# Reshaping a minibinder for an SRCR domain

Our target is an SRCR domain-containing protein from jawed vertebrates: MEEGIIRLMNGSGPHEGRVEVFHDRHWGTVCDDGWDKKDGDVVCRMLGFRGIEEIYRMAAFGQGKGRIWMDDVACKGTEDSLLQCSFSSWGKTNCGHAEDAGVKCLRQ

We start from this 66-residue minibinder: MKEEVEELYEELEEILEEEPGVTVELNEEQLEVFIEIALERGSDYIIAARYDPDRGVYYLIFRRRQ

Predicted structure:
């Protein structure tokens, strides 16, 4: 079972970057529609940080490649994994990579 | 490569019997193999990675689900 395999890319350091998700054997991105701090908090906690400092939209950390795997992500904020949050079906999106979501995590 | 990463995976599993999580450094090839092993095993762990562009390595976070 695939359960919350994620990475951050293209930040100035390991505490920030474009959020990418591993699905169907490929890394893909997350669209910034509905992207908020509750979503980012889940991501940052998965990565071992205390929580979210700031979310980013509009490919602030550069455009990814391949599929946009997740759209309309709506975490409660308490989830153990981004992939347990509510979102559109895998790969179902009207977004382009100019809308790739990112985070900056609280460095602890 | 795969055999070495399988040994690492098993060592980290043993650590997770006593610790809630562990972080290790991997290059991109090792990360890809680690993920493949985790998928083959049907693991119930949380796997996340963050890239350090200055060092050219990934920090892999491997944790039990809460």
């Amino acid at each position: 079972m695939e359960e919350g395999i994620i990475r951050l890319m293209n930040g100035s350091g390991p505490h920030e970057g474009r959020v990418e998700v591993f699905h169907d054997r490929h890394w893909g991105t997350v669209c910034d529609d509905g992207w908020d701090k509750k979503d980012g908090d889940v991501v940052c906690r998965m990565l071992g940080f205390r929580g979210i400092e700031e979310i980013y939209r509009m490919a602030a950390f550069g455009q990814g490649k391949g599929r946009i795997w997740m759209d309309d992500v709506a975490c409660k904020g308490t989830e153990d994994s981004l992939l347990q949050c509510s979102f559109s079906s895998w790969g179902k999106t009207n977004c382009g990579h100019a809308e790739d979501a990112g985070v900056k995590c609280l460095r602890q | 490569m795969k055999e070495e990463v399988e040994e690492l995976y098993e060592e980290l599993e043993e650590i997770l019997e006593e610790e809630p999580g562990v972080t290790v450094e991997l290059n991109e090839e090792q990360l890809e193999v680690f993920i493949e092993i985790a998928l083959e095993r049907g693991s119930d762990y949380i796997i996340a990675a963050r890239y350090d562009p200055d060092r050219g390595v990934y920090y892999l976070i491997f944790r039990r689900r809460q």

At the site, the binder's second strand pairs with the target strand running from I5 to M9. The binder's second helix covers target I5, F22 and W27, while its sheet meets target P14, M46 and L47. Every structure and outcome here is a model prediction, and experiments might tell a different story.

## 1. L39V + I61V

Binder L39, in the second helix, rests on target F22, and binder I61, in the third strand, rests on target L47. We shorten both to valine. The short version: likely no change in predicted binding, so the starting design remains the current lead.

V61 still meets target L47, but V39 leaves target F22 and only grazes M1. A neutral pair can conceal opposing effects.

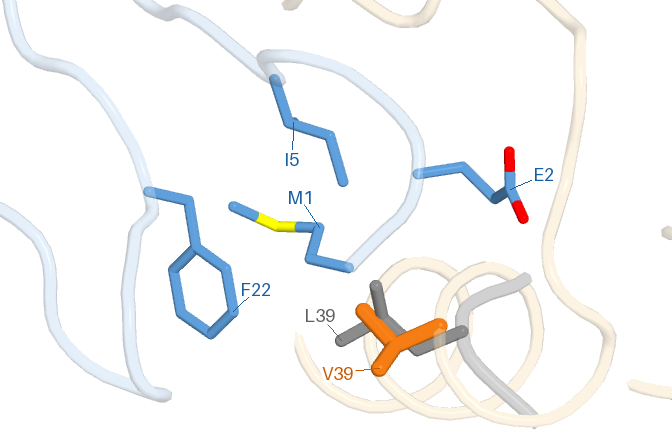
L39V beside target M1, E2, I5 and F22, with the old side chain gray, the new one orange and target residues blue. Here and below, any dashes link polar atoms that lie close in one sampled model; some don't hold up in repeat predictions, and the text doesn't count them.

## 2. R63I

Binder R63, in the third strand, lies against target M46. The R63I variant's predicted grip is looser than before, and we set it aside.

Isoleucine hardly reaches target M46, and binder A49 loses its backbone hydrogen bond to target L8. Arginine's length may matter more here than added hydrophobicity.

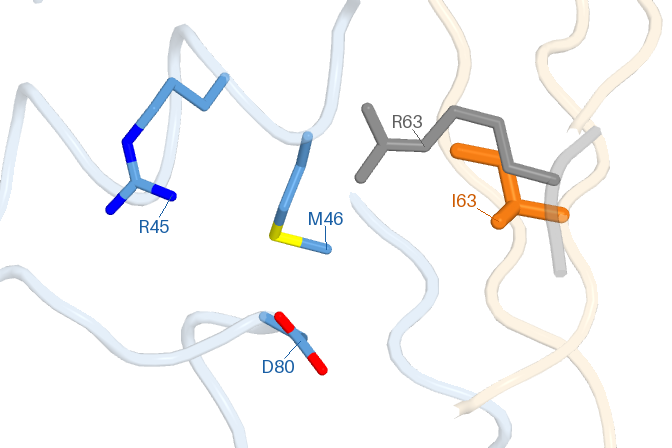
R63I with target R45, M46 and D80.

## 3. I61V

Now we shorten binder I61, the neighbor of target L47, by itself. This variant is predicted to gain affinity, and it becomes the current lead.

Valine keeps the same contact, so the contacts don't explain the gain. Looking back, though, L39V probably cancelled this benefit in the first design.

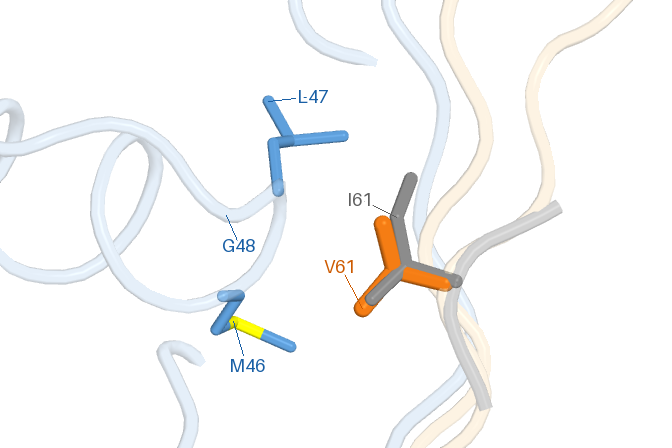
I61V with target M46, L47 and G48.

## 4. L39Q

In the current lead, binder L39 touches target E2 and F22. Once L39Q is made, the binder is expected to hold on more loosely, so leucine stays.

Glutamine settles against target I5 instead, and binder P53 loses target S12. Both replacements at position 39 give up target F22, suggesting that its ring wants a nonpolar partner with leucine's reach.

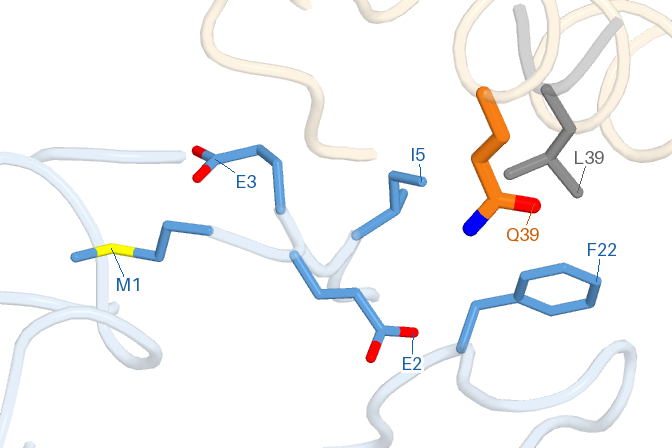
L39Q with target M1, E2, E3, I5 and F22.

## 5. I47Y + P53N

Binder I47, in the second strand, touches target I5 and forms backbone hydrogen bonds with G4 and I6. Binder P53, in the following loop, meets target S12 and G13. With tyrosine and asparagine there, the interaction is predicted to be disfavored, and we keep neither.

Y47 retains target I5 but loses the backbone bonds, while N53 only brushes target N10. Binder S43 gains a hydrogen bond to target E3, but binder R50 leaves target L47. Disturbed strand pairing is a plausible cause, though we can't separate the replacements.

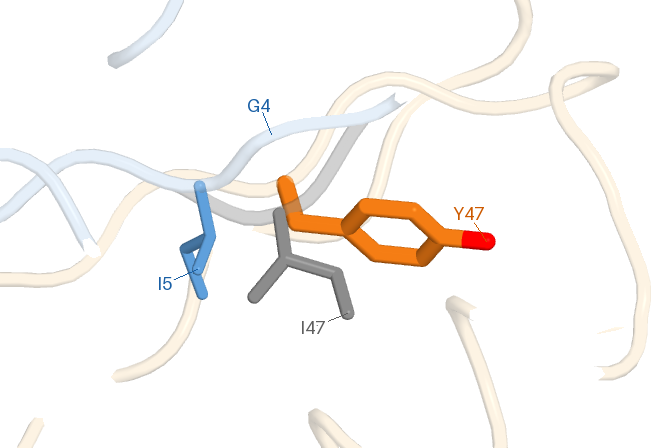
I47Y with target G4 and I5.

## 6. A48V + A49H

In the middle of the second strand, binder A48 nestles against target I6, M46 and L47, and binder A49 pairs through its backbone with target I6 and L8. We enlarge both. In short, binding is predicted to be much worse, and the current lead stands.

The complex has no reliable predicted arrangement. Crowding between the strands could come from either replacement.

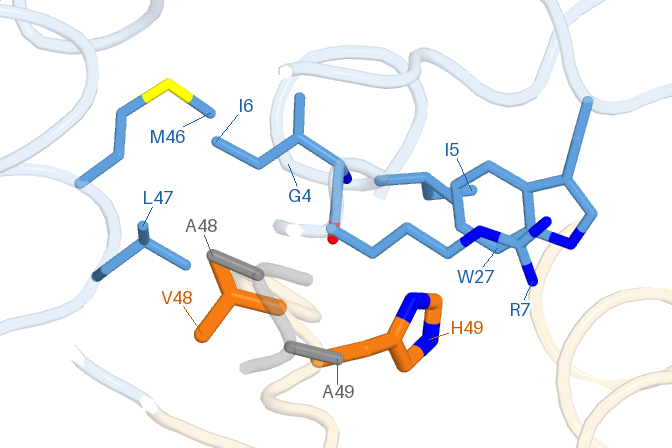
A48V + A49H with target G4, I5, I6, R7, W27, M46 and L47.

## 7. A48I

Here only binder A48 changes, placing isoleucine where alanine meets target I6, M46 and L47. The modelled grip is far looser than before, so alanine stays.

Again the binder finds no convincing placement. The surroundings are hydrophobic, but they seem to offer little more room than a methyl group needs.

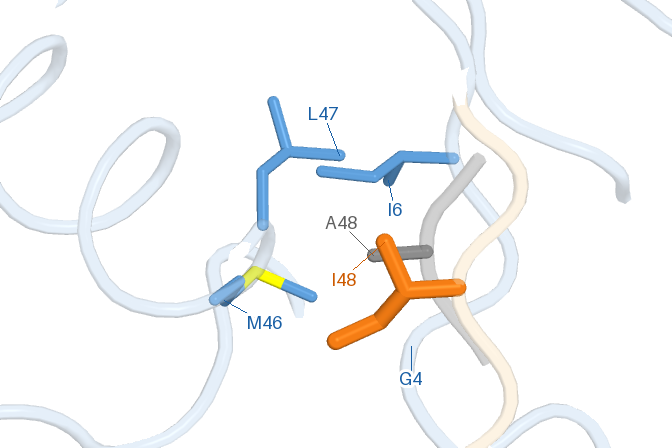
A48I with target G4, I6, M46 and L47.

## 8. A49E + Y51E

Binder A49 pairs with target I6 and L8, and binder Y51, further along the strand, leans on target M9. Both become glutamate. The variant is predicted to lose a great deal of affinity, and we drop it.

There is no trustworthy structure to inspect. A charge may be poorly accommodated at the interface, but this pair alone can't tell us where.

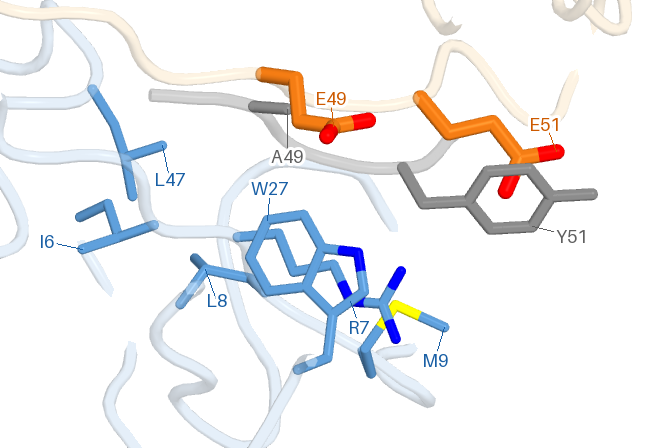
A49E + Y51E with target I6, R7, L8, M9, W27 and L47.

## 9. A48V

We return to binder A48, among target I6, M46 and L47, and try valine alone. With this replacement, the binder is expected to grip far more loosely than the current lead, which we retain.

Valine touches the same residues, yet its neighbors pull away: binder I46 loses target D80, binder I47 loses target I5, and binder V61 loses target L47. The branched side chain probably acts as a wedge, which would also fit the isoleucine result.

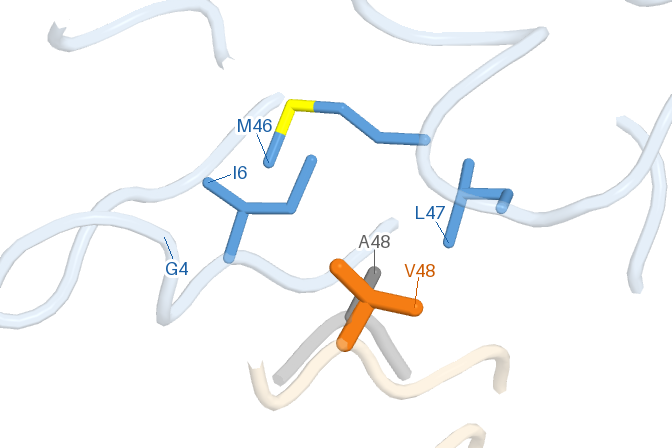
A48V with target G4, I6, M46 and L47.

## 10. R65E

Binder R65, near the C terminus, lightly touches target E3, G4, D80, S81 and Q84. Under R65E, the computed interaction is disfavored, so arginine remains.

Glutamate makes no lasting contact, plausibly repelled by the acidic target residues. Binder E28 gains a salt bridge to target R7 and binder E32 a hydrogen bond to target W27, but binder I46 loses target D80, and binder I47 loses target G4 and I5.

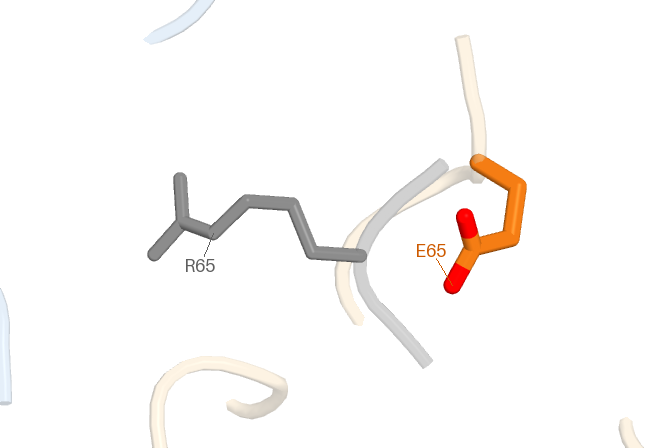
R65E, with the old binder laid onto the new pose and no target residue near enough to draw.

## 11. Y51E

This time binder Y51, against target M9, becomes glutamate alone. The short version: predicted binding improves, making this the current lead.

E51 keeps target M9, pairs backbone to backbone with target L8, and hydrogen-bonds to the backbone of target N10. Firmer strand pairing apparently outweighs the contacts lost by binder L39 and P53. This also points to A49E as the trouble in design 8.

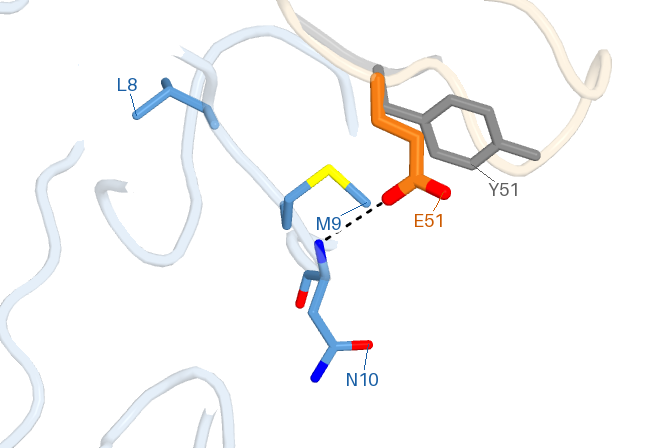
Y51E with target L8, M9 and N10.

## 12. A48I + Y58H

Binder A48 still faces target I6, M46 and L47, while binder Y58, in the third strand, touches target M9. With isoleucine and histidine in their places, the predicted grip is much looser, and neither is kept.

No dependable pose emerges. A48I did that by itself earlier, so we learn little about histidine.

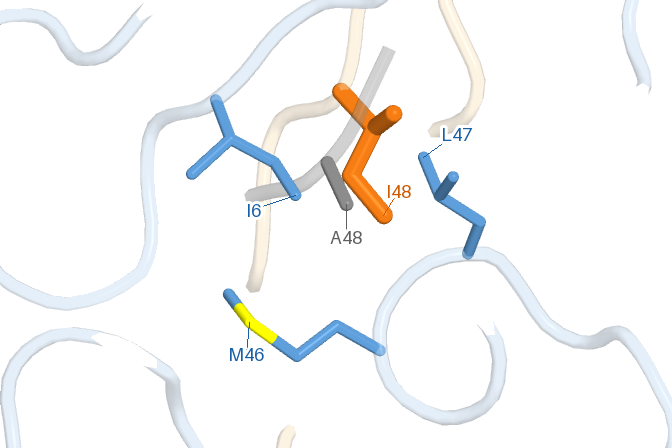
A48I with target I6, M46 and L47.

## 13. S43L

Binder S43, in the loop before the second strand, has no persistent target contact. The S43L variant is expected to keep about the same affinity, and the current lead is unchanged.

Leucine reaches target E3 and I5, while binder I47 loses its backbone bond to target G4. The gain and loss may cancel.

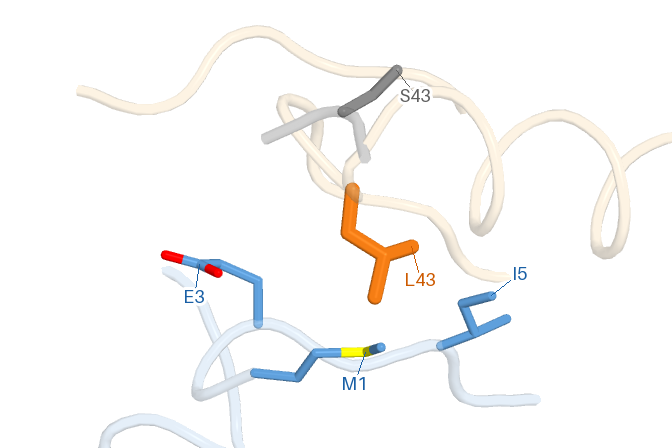
S43L with target M1, E3 and I5.

## 14. I35A + P53Q

Binder I35, in the second helix, sits on target I5, F22 and W27, and binder P53 now just skims target G11. Once both replacements are made, the binder is predicted to grip more tightly, giving us a new current lead.

A35 keeps target I5 and F22, and Q53 hydrogen-bonds to target N10. Binder L31 and E32 now engage target W27, and binder E36 meets target F22, although binder R50 loses its hydrogen bond to target L47. Alanine may let the helix settle closer, but the credit belongs to the pair.

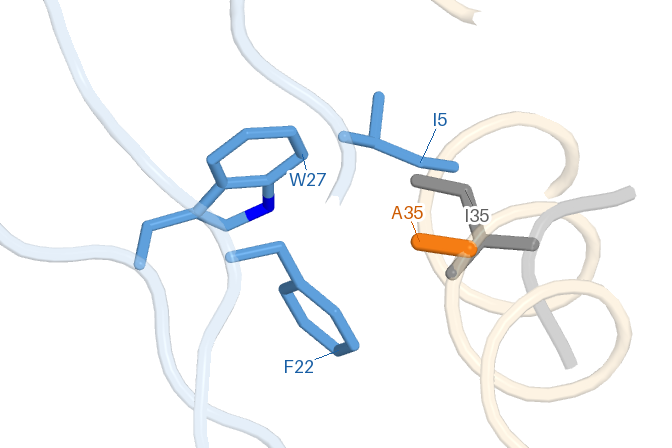
I35A with target I5, F22 and W27.

## 15. L31V

Binder L31, in the same helix, now lies against target W27. Under L31V, the modelled interaction is disfavored, so we keep leucine.

Valine scarcely reaches the tryptophan, and probably leaves its ring poorly covered. Binder R50 regains its hydrogen bond to the backbone of target L47, evidently without compensating.

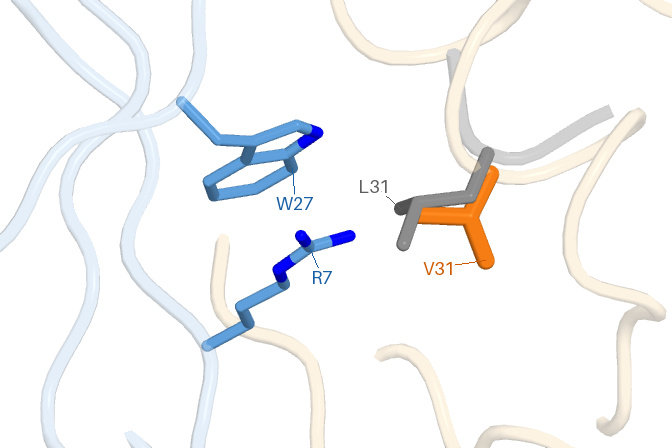
L31V with target R7 and W27.

## 16. R50A

Binder R50, in the second strand, stretches across target P14, L47 and F49. In short, the R50A variant is predicted to bind better, and it becomes the current lead.

Alanine touches only target P14, so added contact can't explain this. Perhaps a long, charged side chain is costly to confine against such a nonpolar patch.

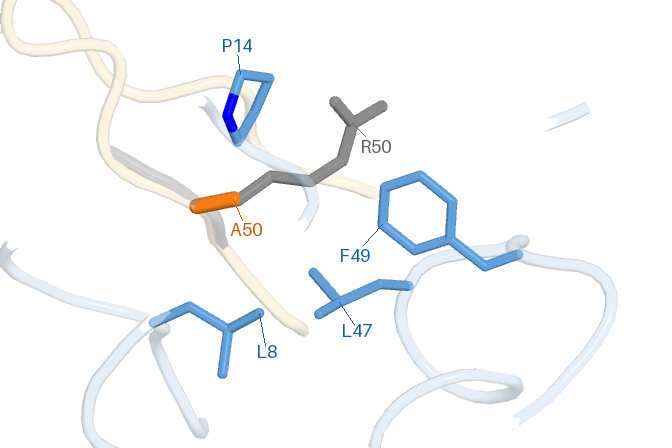
R50A with target L8, P14, L47 and F49.

## 17. Q53P + Y58F

Binder Q53 hydrogen-bonds to target N10, and binder Y58 rests on target M9. With proline and phenylalanine there, the predicted grip is about the same, so the current lead stays.

P53 trades the hydrogen bond for contact with target S12, binder D52 meets target P14, and F58 keeps target M9. Neither the glutamine nor the tyrosine hydroxyl looks essential, although their effects could offset each other.

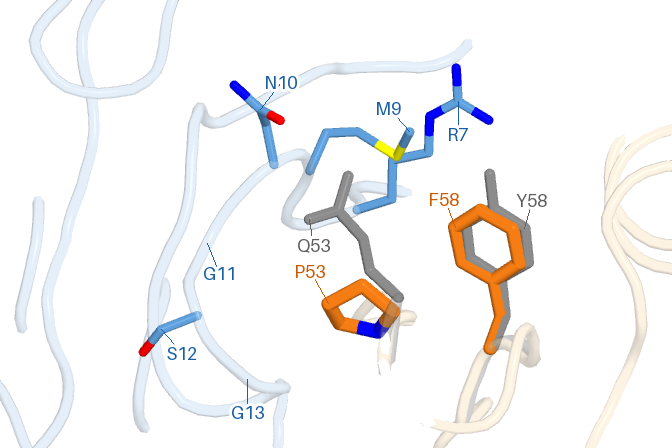
Q53P + Y58F with target R7, M9, N10, G11, S12 and G13.

## What this target wants

The best design carries I35A + R50A + Y51E + P53Q + I61V and is predicted to bind far better than the start, with a confidently modelled interface: MKEEVEELYEELEEILEEEPGVTVELNEEQLEVFAEIALERGSDYIIAAAEDQDRGVYYLVFRRRQ

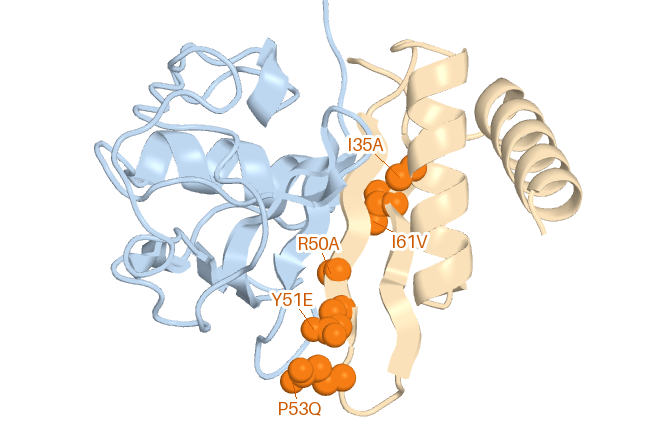
The final complex, with the target pale blue, the binder pale orange and the side chains that differ from the start as orange spheres.

The predictions favor close strand pairing, with binder A49 and E51 bonded to the backbone at target I6, L8 and N10. They favor alanine at binder positions 48 and 50, and valine at 61 against target L47.

On the binder's helix, they favor leucines at 31 and 39, long enough to reach target W27 and F22. Alanine fits between them at 35, though it was only tested alongside Q53. Near the binder's C terminus, they favor arginine at 63, which finally hydrogen-bonds to the backbone of target R45 and M46, and at 65, which forms a salt bridge with target E3. Binder positions 43, 53 and 58 appear more forgiving.

Above all, the predictions argue against bulk at binder position 48, and probably against glutamate at 49. They also discourage shortening those leucines, making 39 polar, or placing a negative charge at 65.